We start with a nanobody whose three CDR loops and framework face sit against a helix and the neighbouring loops of an aminoglycoside phosphotransferase from Actinomycetes.

Here is the nanobody, our binder: DVQLVESGGGSVQAGGSLRLSCAASGRTSSIANVAWFRQAPGKEREFVVAIRVSDRGTSYADSVKGRFTISVDNAKDTVYLQMNSLKPEDTAVYYCAAILSVITSSGTNLYWGLGTQVTVSS

And here is the target: MTIPDTWSRAVWRREAAPAIPSVQVTGGHMTSDGTRHHADYVGDSLWVVDYLPGRQLTREQATAAMRIAVAPERLEVDRWASLLGLTAAEARGFAELPVSA

Predicted starting complex, target first:
């Protein structure tokens, strides 16, 4: 999307931080348009994301994992990664694995 | 628990090759993903490559695609990183990391080796 070149208060925000990636939740499945990774509800308010096997996550943590998987490179993901107990580099690295199923 | 020991690091001239090994012991049957990360002095640790053990699915950082190859030897519980066409920019401590399919009582499923030094001279 392109914003006009005229100077105004709106111009100062046209190149602000990228929008937070959206995550959709339907029927116990968590998806996002920007990635094929997904998370699944496993009961007791817990979720599992496919690129972090064996980790039972809160919904907030699973949402963070999904947002990391679709986040553009310029978006800082440190706060989401810290919810998972990972550095940004660790989380992005594991999210690079292709989906297995 | 899982223990990871890296080996194969050393000094090499630019354009040369090295093969790193990551030998795993302990609960190795629970290892689902293995990755290599590296850290140069004064820089943040960065992702190099990962492999999912079950289907050998891989992902490489753009900076190493075509030059580095990860492989798994399940019989030896060892993961290898073949590094070809090495550049001075590849100089770093290389760390092996493993994600288990289970979380231990300590609340973690991510384990790290101690690292192995790779130095590439121009």
């Amino acid at each position: 999307m392109t914003i006009p070149d005229t100077w105004s208060r709106a111009v100062w925000r046209r190149e602000a931080a990228p929008a937070i990636p959206s995550v959709q939740v339907t029927g116990g499945h968590m998806t996002s348009d920007g990635t094929r990774h997904h998370a699944d509800y496993v009961g007791d308010s817990l979720w599992v994301v496919d690129y972090l096997p064996g980790r039972q996550l809160t919904r907030e943590q699973a949402t963070a994992a999904m947002r990391i998987a679709v986040a553009p490179e310029r978006l800082e993901v440190d706060r989401w990664a810290s919810l998972l107990g990972l550095t940004a580099a660790e989380a992005r690295g594991f999210a690079e694995l292709p989906v297995s199923a | 628990d899982v223990q990871l020991v890296e080996s194969g690091g050393g000094s090499v001239q630019a354009g040369g090759s090295l093969r790193l090994s990551c030998a795993a012991s302990g609960r190795t049957s629970s290892i689902a993903n293995v990755a290599w990360f590296r850290q140069a002095p004064g820089k943040e640790r960065e992702f190099v490559v990962a492999i999912r053990v079950s289907d050998r699915g891989t992902s490489y950082a753009d900076s190493v695609k075509g030059r580095f190859t990860i492989s798994v030897d399940n019989a030896k519980d060892t993961v290898y990183l073949q590094m070809n066409s090495l550049k001075p920019e590849d100089t770093a401590v290389y760390y092996c990391a493993a994600i288990l399919s289970v979380i231990t009582s300590s609340g973690t499923n991510l384990y790290w080796g101690l690292g192995t030094q790779v130095t590439v001279s121009s």

The binder's N33, A35, F37, I99 and L110 gather around the target's F94, and binder R45 forms a salt bridge with target E90. CDR3 lies along the target's P53 to R55 loop, while CDR2 follows its tail from E96 to S100. All structures and outcomes here are computed, and none has been confirmed by experiment.

The first candidate is R52L, replacing an arginine that hydrogen-bonds to the target's P98 backbone and rests against its S100. The predicted effect on binding is strongly unfavorable, and the binder can no longer be placed reliably. Leucine's side chain cannot donate that hydrogen bond, so an anchor on the tail is probably lost.

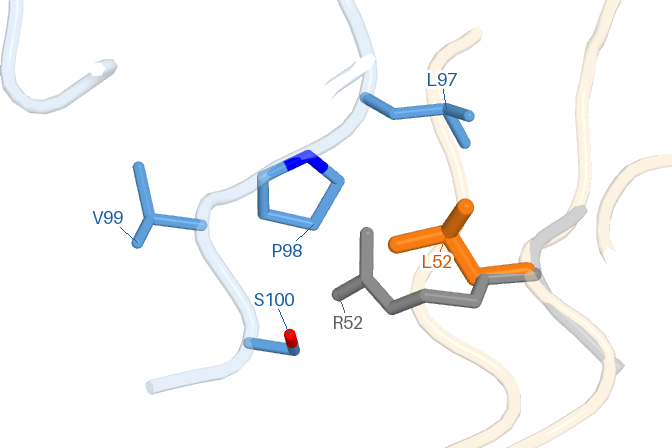
R52L laid onto the earlier pose, with the old side chain gray, the new one orange and target L97 to S100 blue. Only one of the repeated predictions is pictured each time, with dashes for its possible hydrogen bonds; a bond that most other predictions lack is treated as absent in the text.

Next come R52W, S101I and N109L. Besides that arginine, they replace a serine grazing target P53 and G54, and an asparagine that bonds to the target's P53 backbone and touches its R55. With these changes, the binder will likely bind far worse. No dependable pose emerges, plausibly because hydrogen bonds to both loop and tail are disrupted.

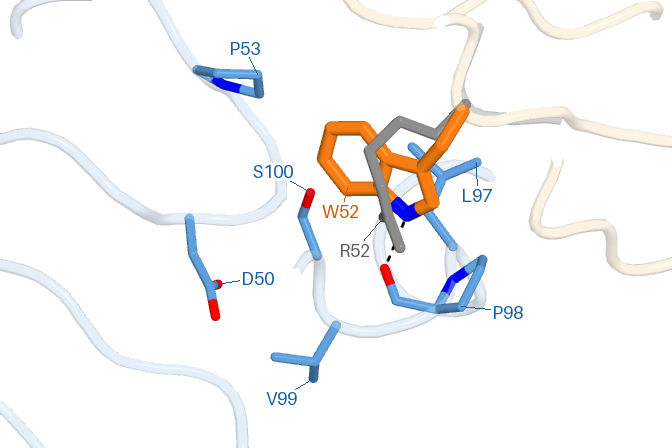
R52W near target D50, P53 and L97 to S100.

L100M changes a CDR3 leucine that only skims target P53 and G54. On its own, it appears to favor predicted binding, and we carry it forward. Methionine stays just as peripheral, while binder F37 gains contact with target A89, so the benefit may be indirect.

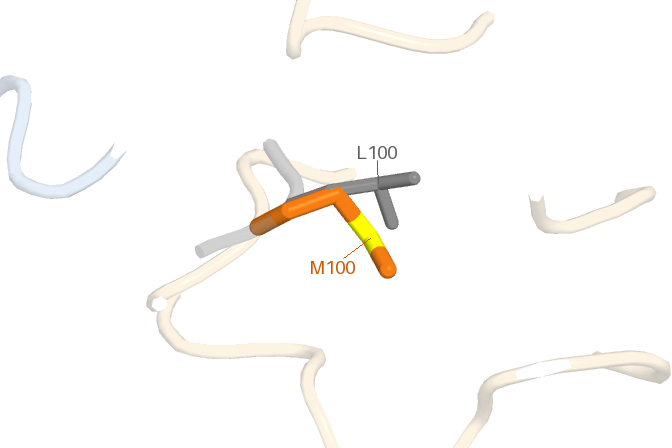
L100M, with no target residue close enough to be drawn.

I99Y replaces a CDR3 isoleucine resting on target F94. Against the best design so far, the computed call is strongly unfavorable. Yet tyrosine touches target L52, P53, R55 and F94 and hydrogen-bonds to the L52 and P53 backbones. These contacts don't explain the loss, though the rigid ring may crowd the site.

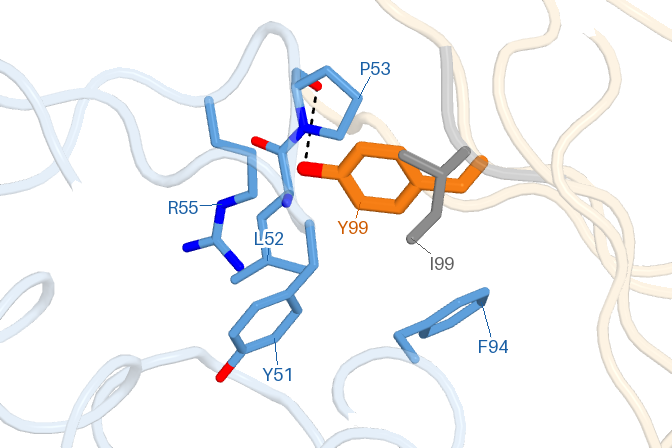
I99Y among target Y51, L52, P53, R55 and F94.

T58S trims a CDR2 threonine at the fringe of target L97 and P98. Given this change, the binder is expected to bind worse. Serine remains at the fringe, and binder F37 loses target A89, hinting at a small shift in seating.

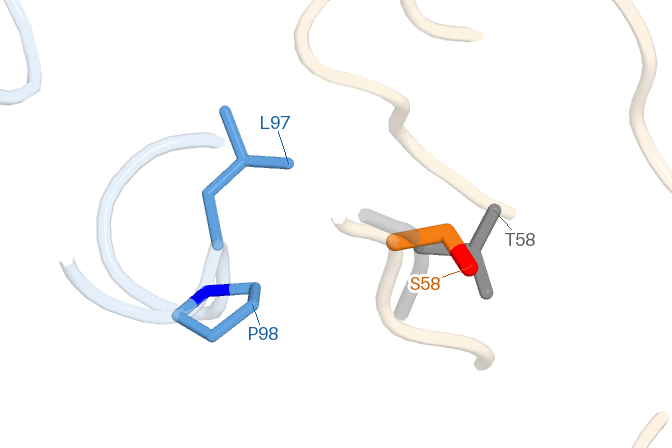
T58S beside target L97 and P98.

S101G removes the side chain that grazes target P53 and G54. Taken alone, it appears to disfavor modelled binding. Binder N33 loses target F94, and binder F37 loses target A89. Glycine's flexibility may let CDR3 settle differently in this setting.

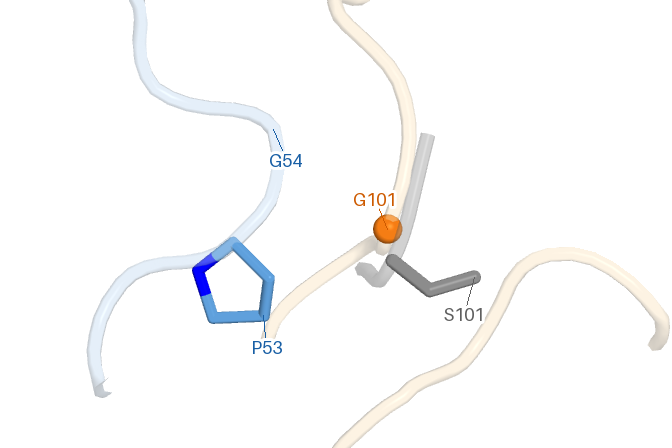
S101G beside target P53 and G54.

Now consider N33Y with G57Y. The asparagine lies against target F94 and L97, and the glycine just reaches that L97. The prediction is strongly unfavorable, with no trustworthy pose. Either ring could be too bulky, and we cannot separate them.

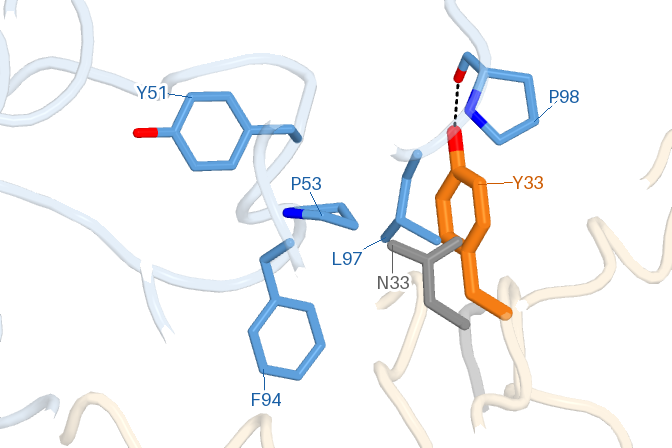
N33Y near target Y51, P53, F94 and L97.

N33L, T58L and S101A change the same asparagine, plus the residues skimming the target's tail and loop. With all three, the binder is predicted to bind worse. Binder L33 adds target P53, and some contacts form elsewhere, but binder F37, I103 and L110 lose target A89, G54 and F94, respectively. The losses seem to outweigh the gains.

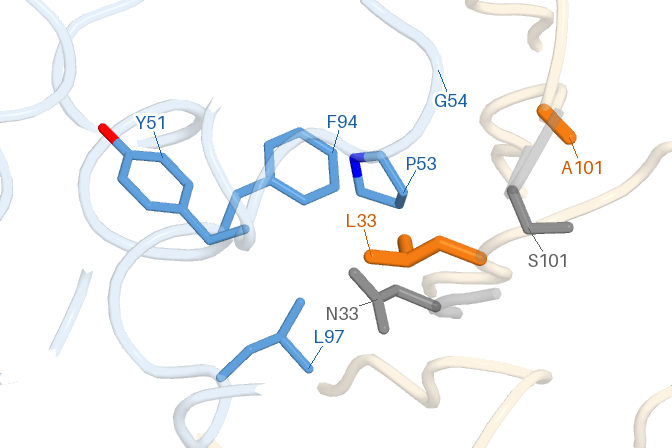
N33L and S101A with target Y51, P53, G54, F94 and L97.

A32V and N109F replace an alanine brushing target P53 and the asparagine against target R55. Together they appear to weaken predicted binding. The phenylalanine spreads over target L52, G54 and R55, and binder R52 gains contacts on the tail, but binder N33 and A35 come off target F94. A looser hold on that ring may be the cost.

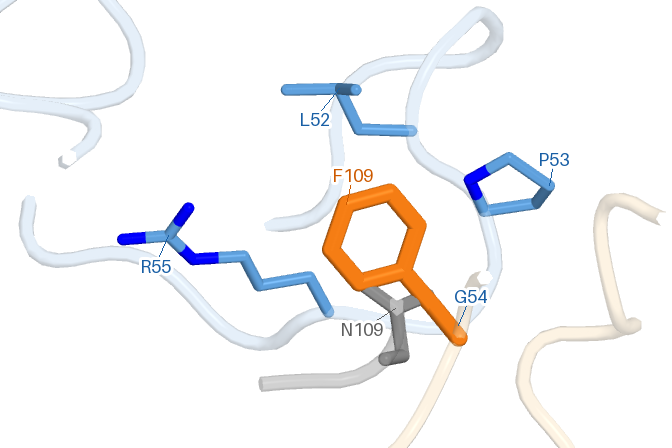
N109F against target L52 to R55.

N33Q adds a methylene to the side chain lying on target F94 and L97. The computed verdict is strongly unfavorable, and the pose becomes uncertain. In these surroundings, the longer amide may have no comfortable fit.

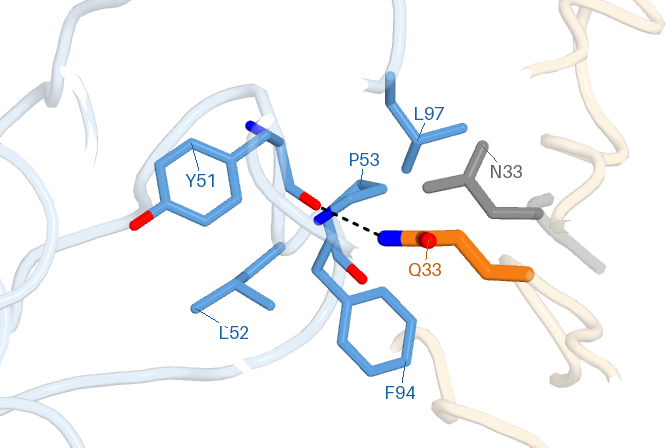
N33Q near target Y51, L52, P53, F94 and L97.

The next candidate combines T58S, I99M and S101G, changing the isoleucine on target F94 and two residues that skim the tail and loop. So changed, the binder is expected to bind far better, and all three join L100M. Binder M99 keeps target F94 and adds target L52; a flexible hydrophobic chain may fit where tyrosine's ring fared badly. Since T58S and S101G each hurt alone, I99M seems important, but the gain may need the combination.

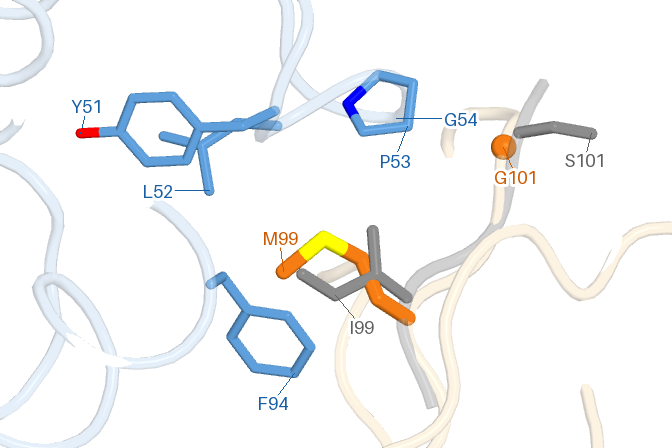
I99M and S101G with target Y51 to G54 and F94.

On this background we have N33Q with S59T. The asparagine still touches target F94 and L97, and the serine hydrogen-bonds to the target's E96 backbone. The pair appears to favor computed binding, and we keep both. Binder Q33 adds a hydrogen bond to the target's Y51 backbone and contact with its P53. Binder T59 preserves the serine's bond and also reaches target L97. N33Q fared badly earlier, so its effect apparently depends on S59T or the changes just adopted.

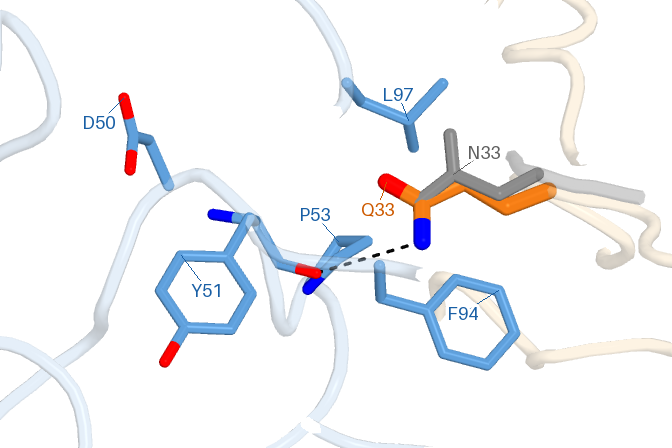
N33Q among target D50, Y51, P53, F94 and L97.

T59A and G107D replace that threonine on target E96 and L97 and a glycine at the edge of target R55. The predicted effect is neutral, and neither is kept. Alanine loses the hydrogen bond and target L97, while binder D107 gains a backbone hydrogen bond with target R55 and its neighbours add contacts. The effects may cancel.

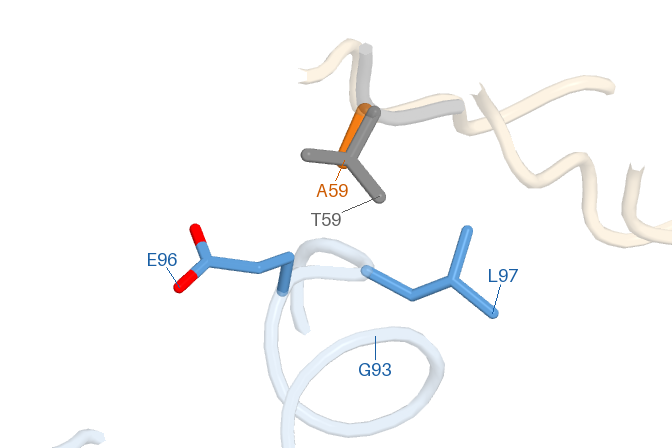
T59A beside target G93, E96 and L97.

A50P and L110E change an alanine against target F94 and L97 and a leucine against the same F94. Given both, the binder is predicted to bind far worse, and no reliable pose is found. Proline may distort the strand, and glutamate would put a charge against a hydrophobic ring.

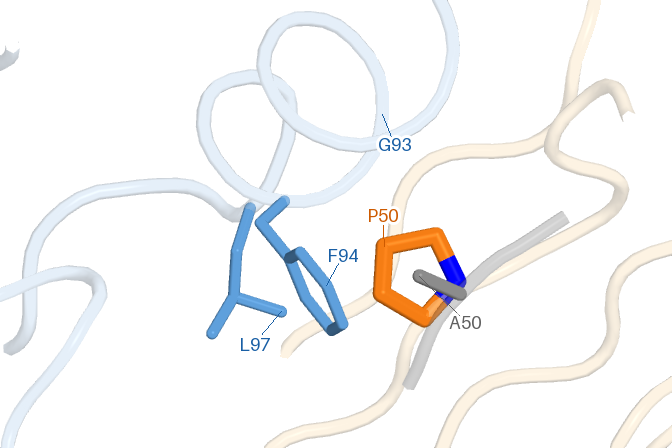
A50P near target G93, F94 and L97.

Q33H, G57S and L110Y replace the glutamine bonded to target Y51, a glycine skimming the tail, and the leucine on target F94. As a group, they appear to disfavor modelled binding strongly. Binder S57 meets target P98 and binder Y110 adds target L86 and E90, but histidine lacks the Y51 bond and binder A50 loses target F94. Those central losses may dominate.

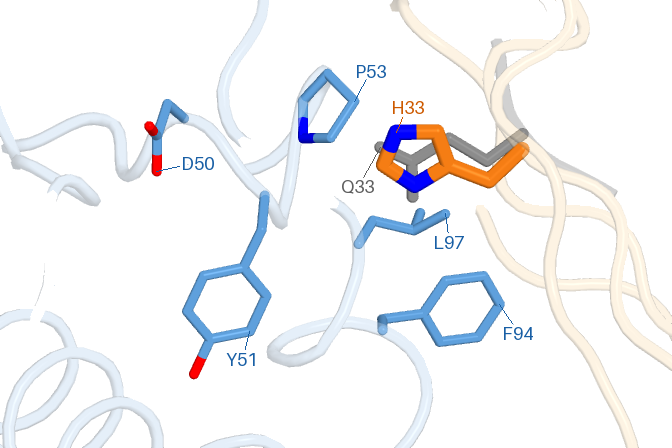
Q33H among target D50, Y51, P53, F94 and L97.

A50W changes only the alanine facing target F94 and L97. The computed call is strongly unfavorable, without a credible pose. A space that suits a methyl group probably cannot take an indole.

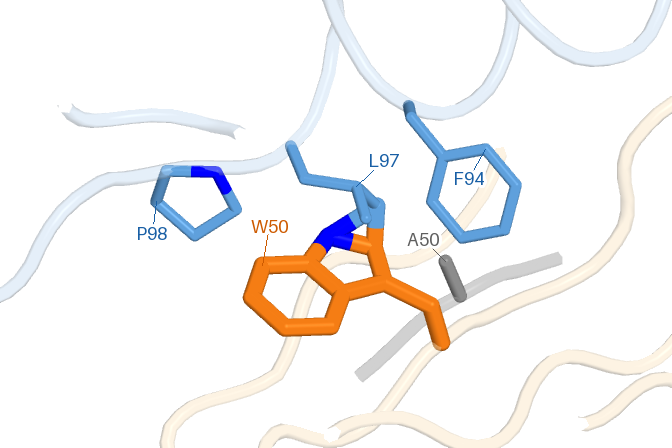
A50W near target F94, L97 and P98.

A50V, S105H and L110V alter that alanine, a serine with no lasting target contact, and the leucine on target F94. With these, we expect the binder to bind worse. Both valines touch F94 and the histidine stays free, while binder T59 loses target L97. Branching at binder position 50 may nudge its neighbours, though no change is isolated.

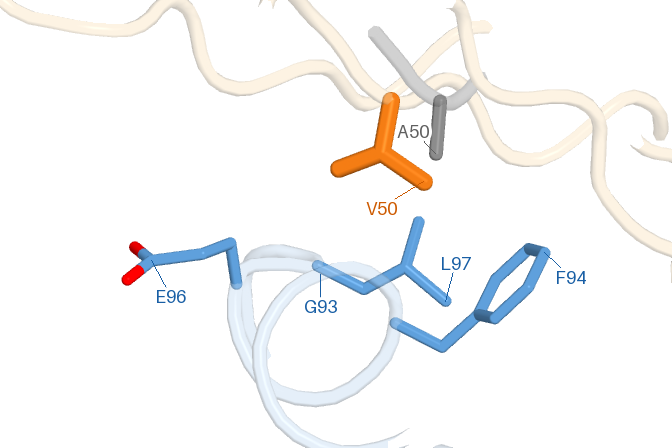
A50V with target G93, F94, E96 and L97.

R52V, I103M and S106I replace the arginine, now bonded to target P98 and S100, an isoleucine on target Q56, and a serine without a steady partner. Together they appear to weaken predicted binding greatly. The pose is unresolved, as in the other candidates lacking this arginine, which points again to the anchor on the tail.

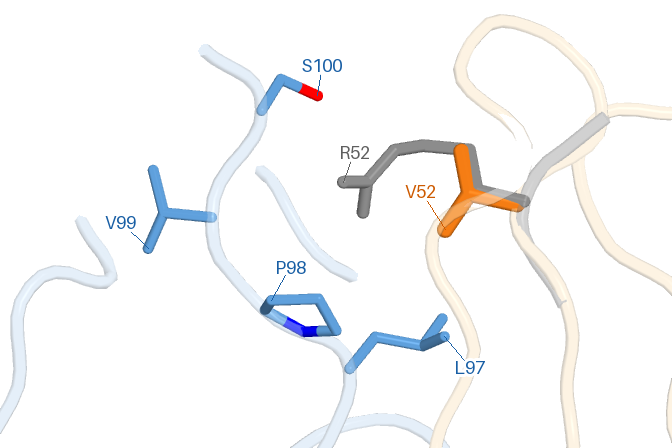
R52V laid onto the earlier pose, beside target L97 to S100.

G101M and N109D change the glycine grazing target P53 and G54, and the asparagine that bonds to the target's P53 backbone and touches its R55. The prediction is unfavorable. Aspartate forms a salt bridge with R55 but loses the backbone bond. That may be a poor trade, or methionine may hinder the loop.

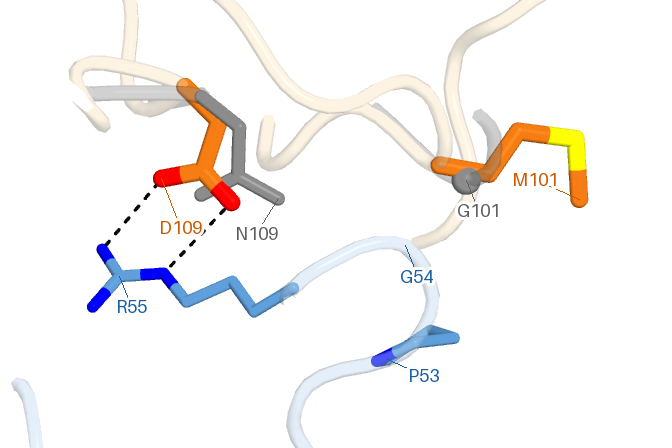
N109D and G101M with target P53, G54 and R55.

The best design overall carries N33Q, T58S, S59T, I99M, L100M and S101G. It is predicted to bind far better than the start, with a confidently modelled interface.

Here is its sequence: DVQLVESGGGSVQAGGSLRLSCAASGRTSSIAQVAWFRQAPGKEREFVVAIRVSDRGSTYADSVKGRFTISVDNAKDTVYLQMNSLKPEDTAVYYCAAMMGVITSSGTNLYWGLGTQVTVSS

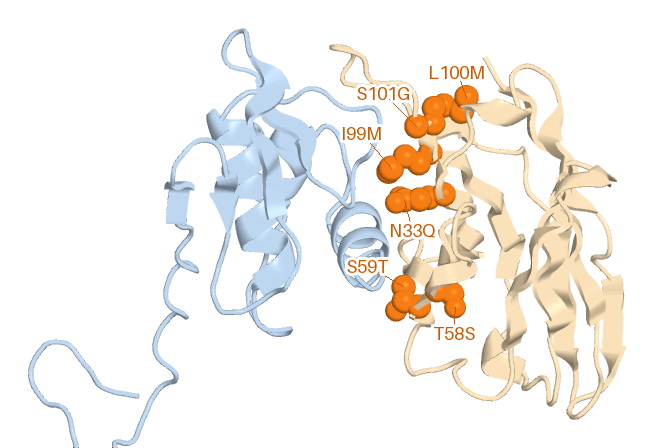
The whole final complex, with the target pale blue, the binder pale orange and the changed side chains as orange spheres.

So what does this target want? The predictions favor a snug hydrophobic surround for its F94, made by binder A35, F37, A50, M99 and L110, with a small side chain at 50 and a flexible one at 99. Beside it, binder R45 pairs with target E90, a contact no candidate changes directly.

Around that core, they favor side chains that hydrogen-bond to the target's backbone: binder R52 to P98, N109 to P53, Q33 to Y51 and, perhaps more dispensably, T59 to E96. Binder Q33, S58 and G101 are favored only in combination with other changes.

The predictions argue against aromatic rings at binder positions 50 and 99, against losing the arginine at 52 and, less certainly, against rings at 33 or charge at 110. Extra contacts alone do not make a better design, especially when they come with a looser hold on the target's F94.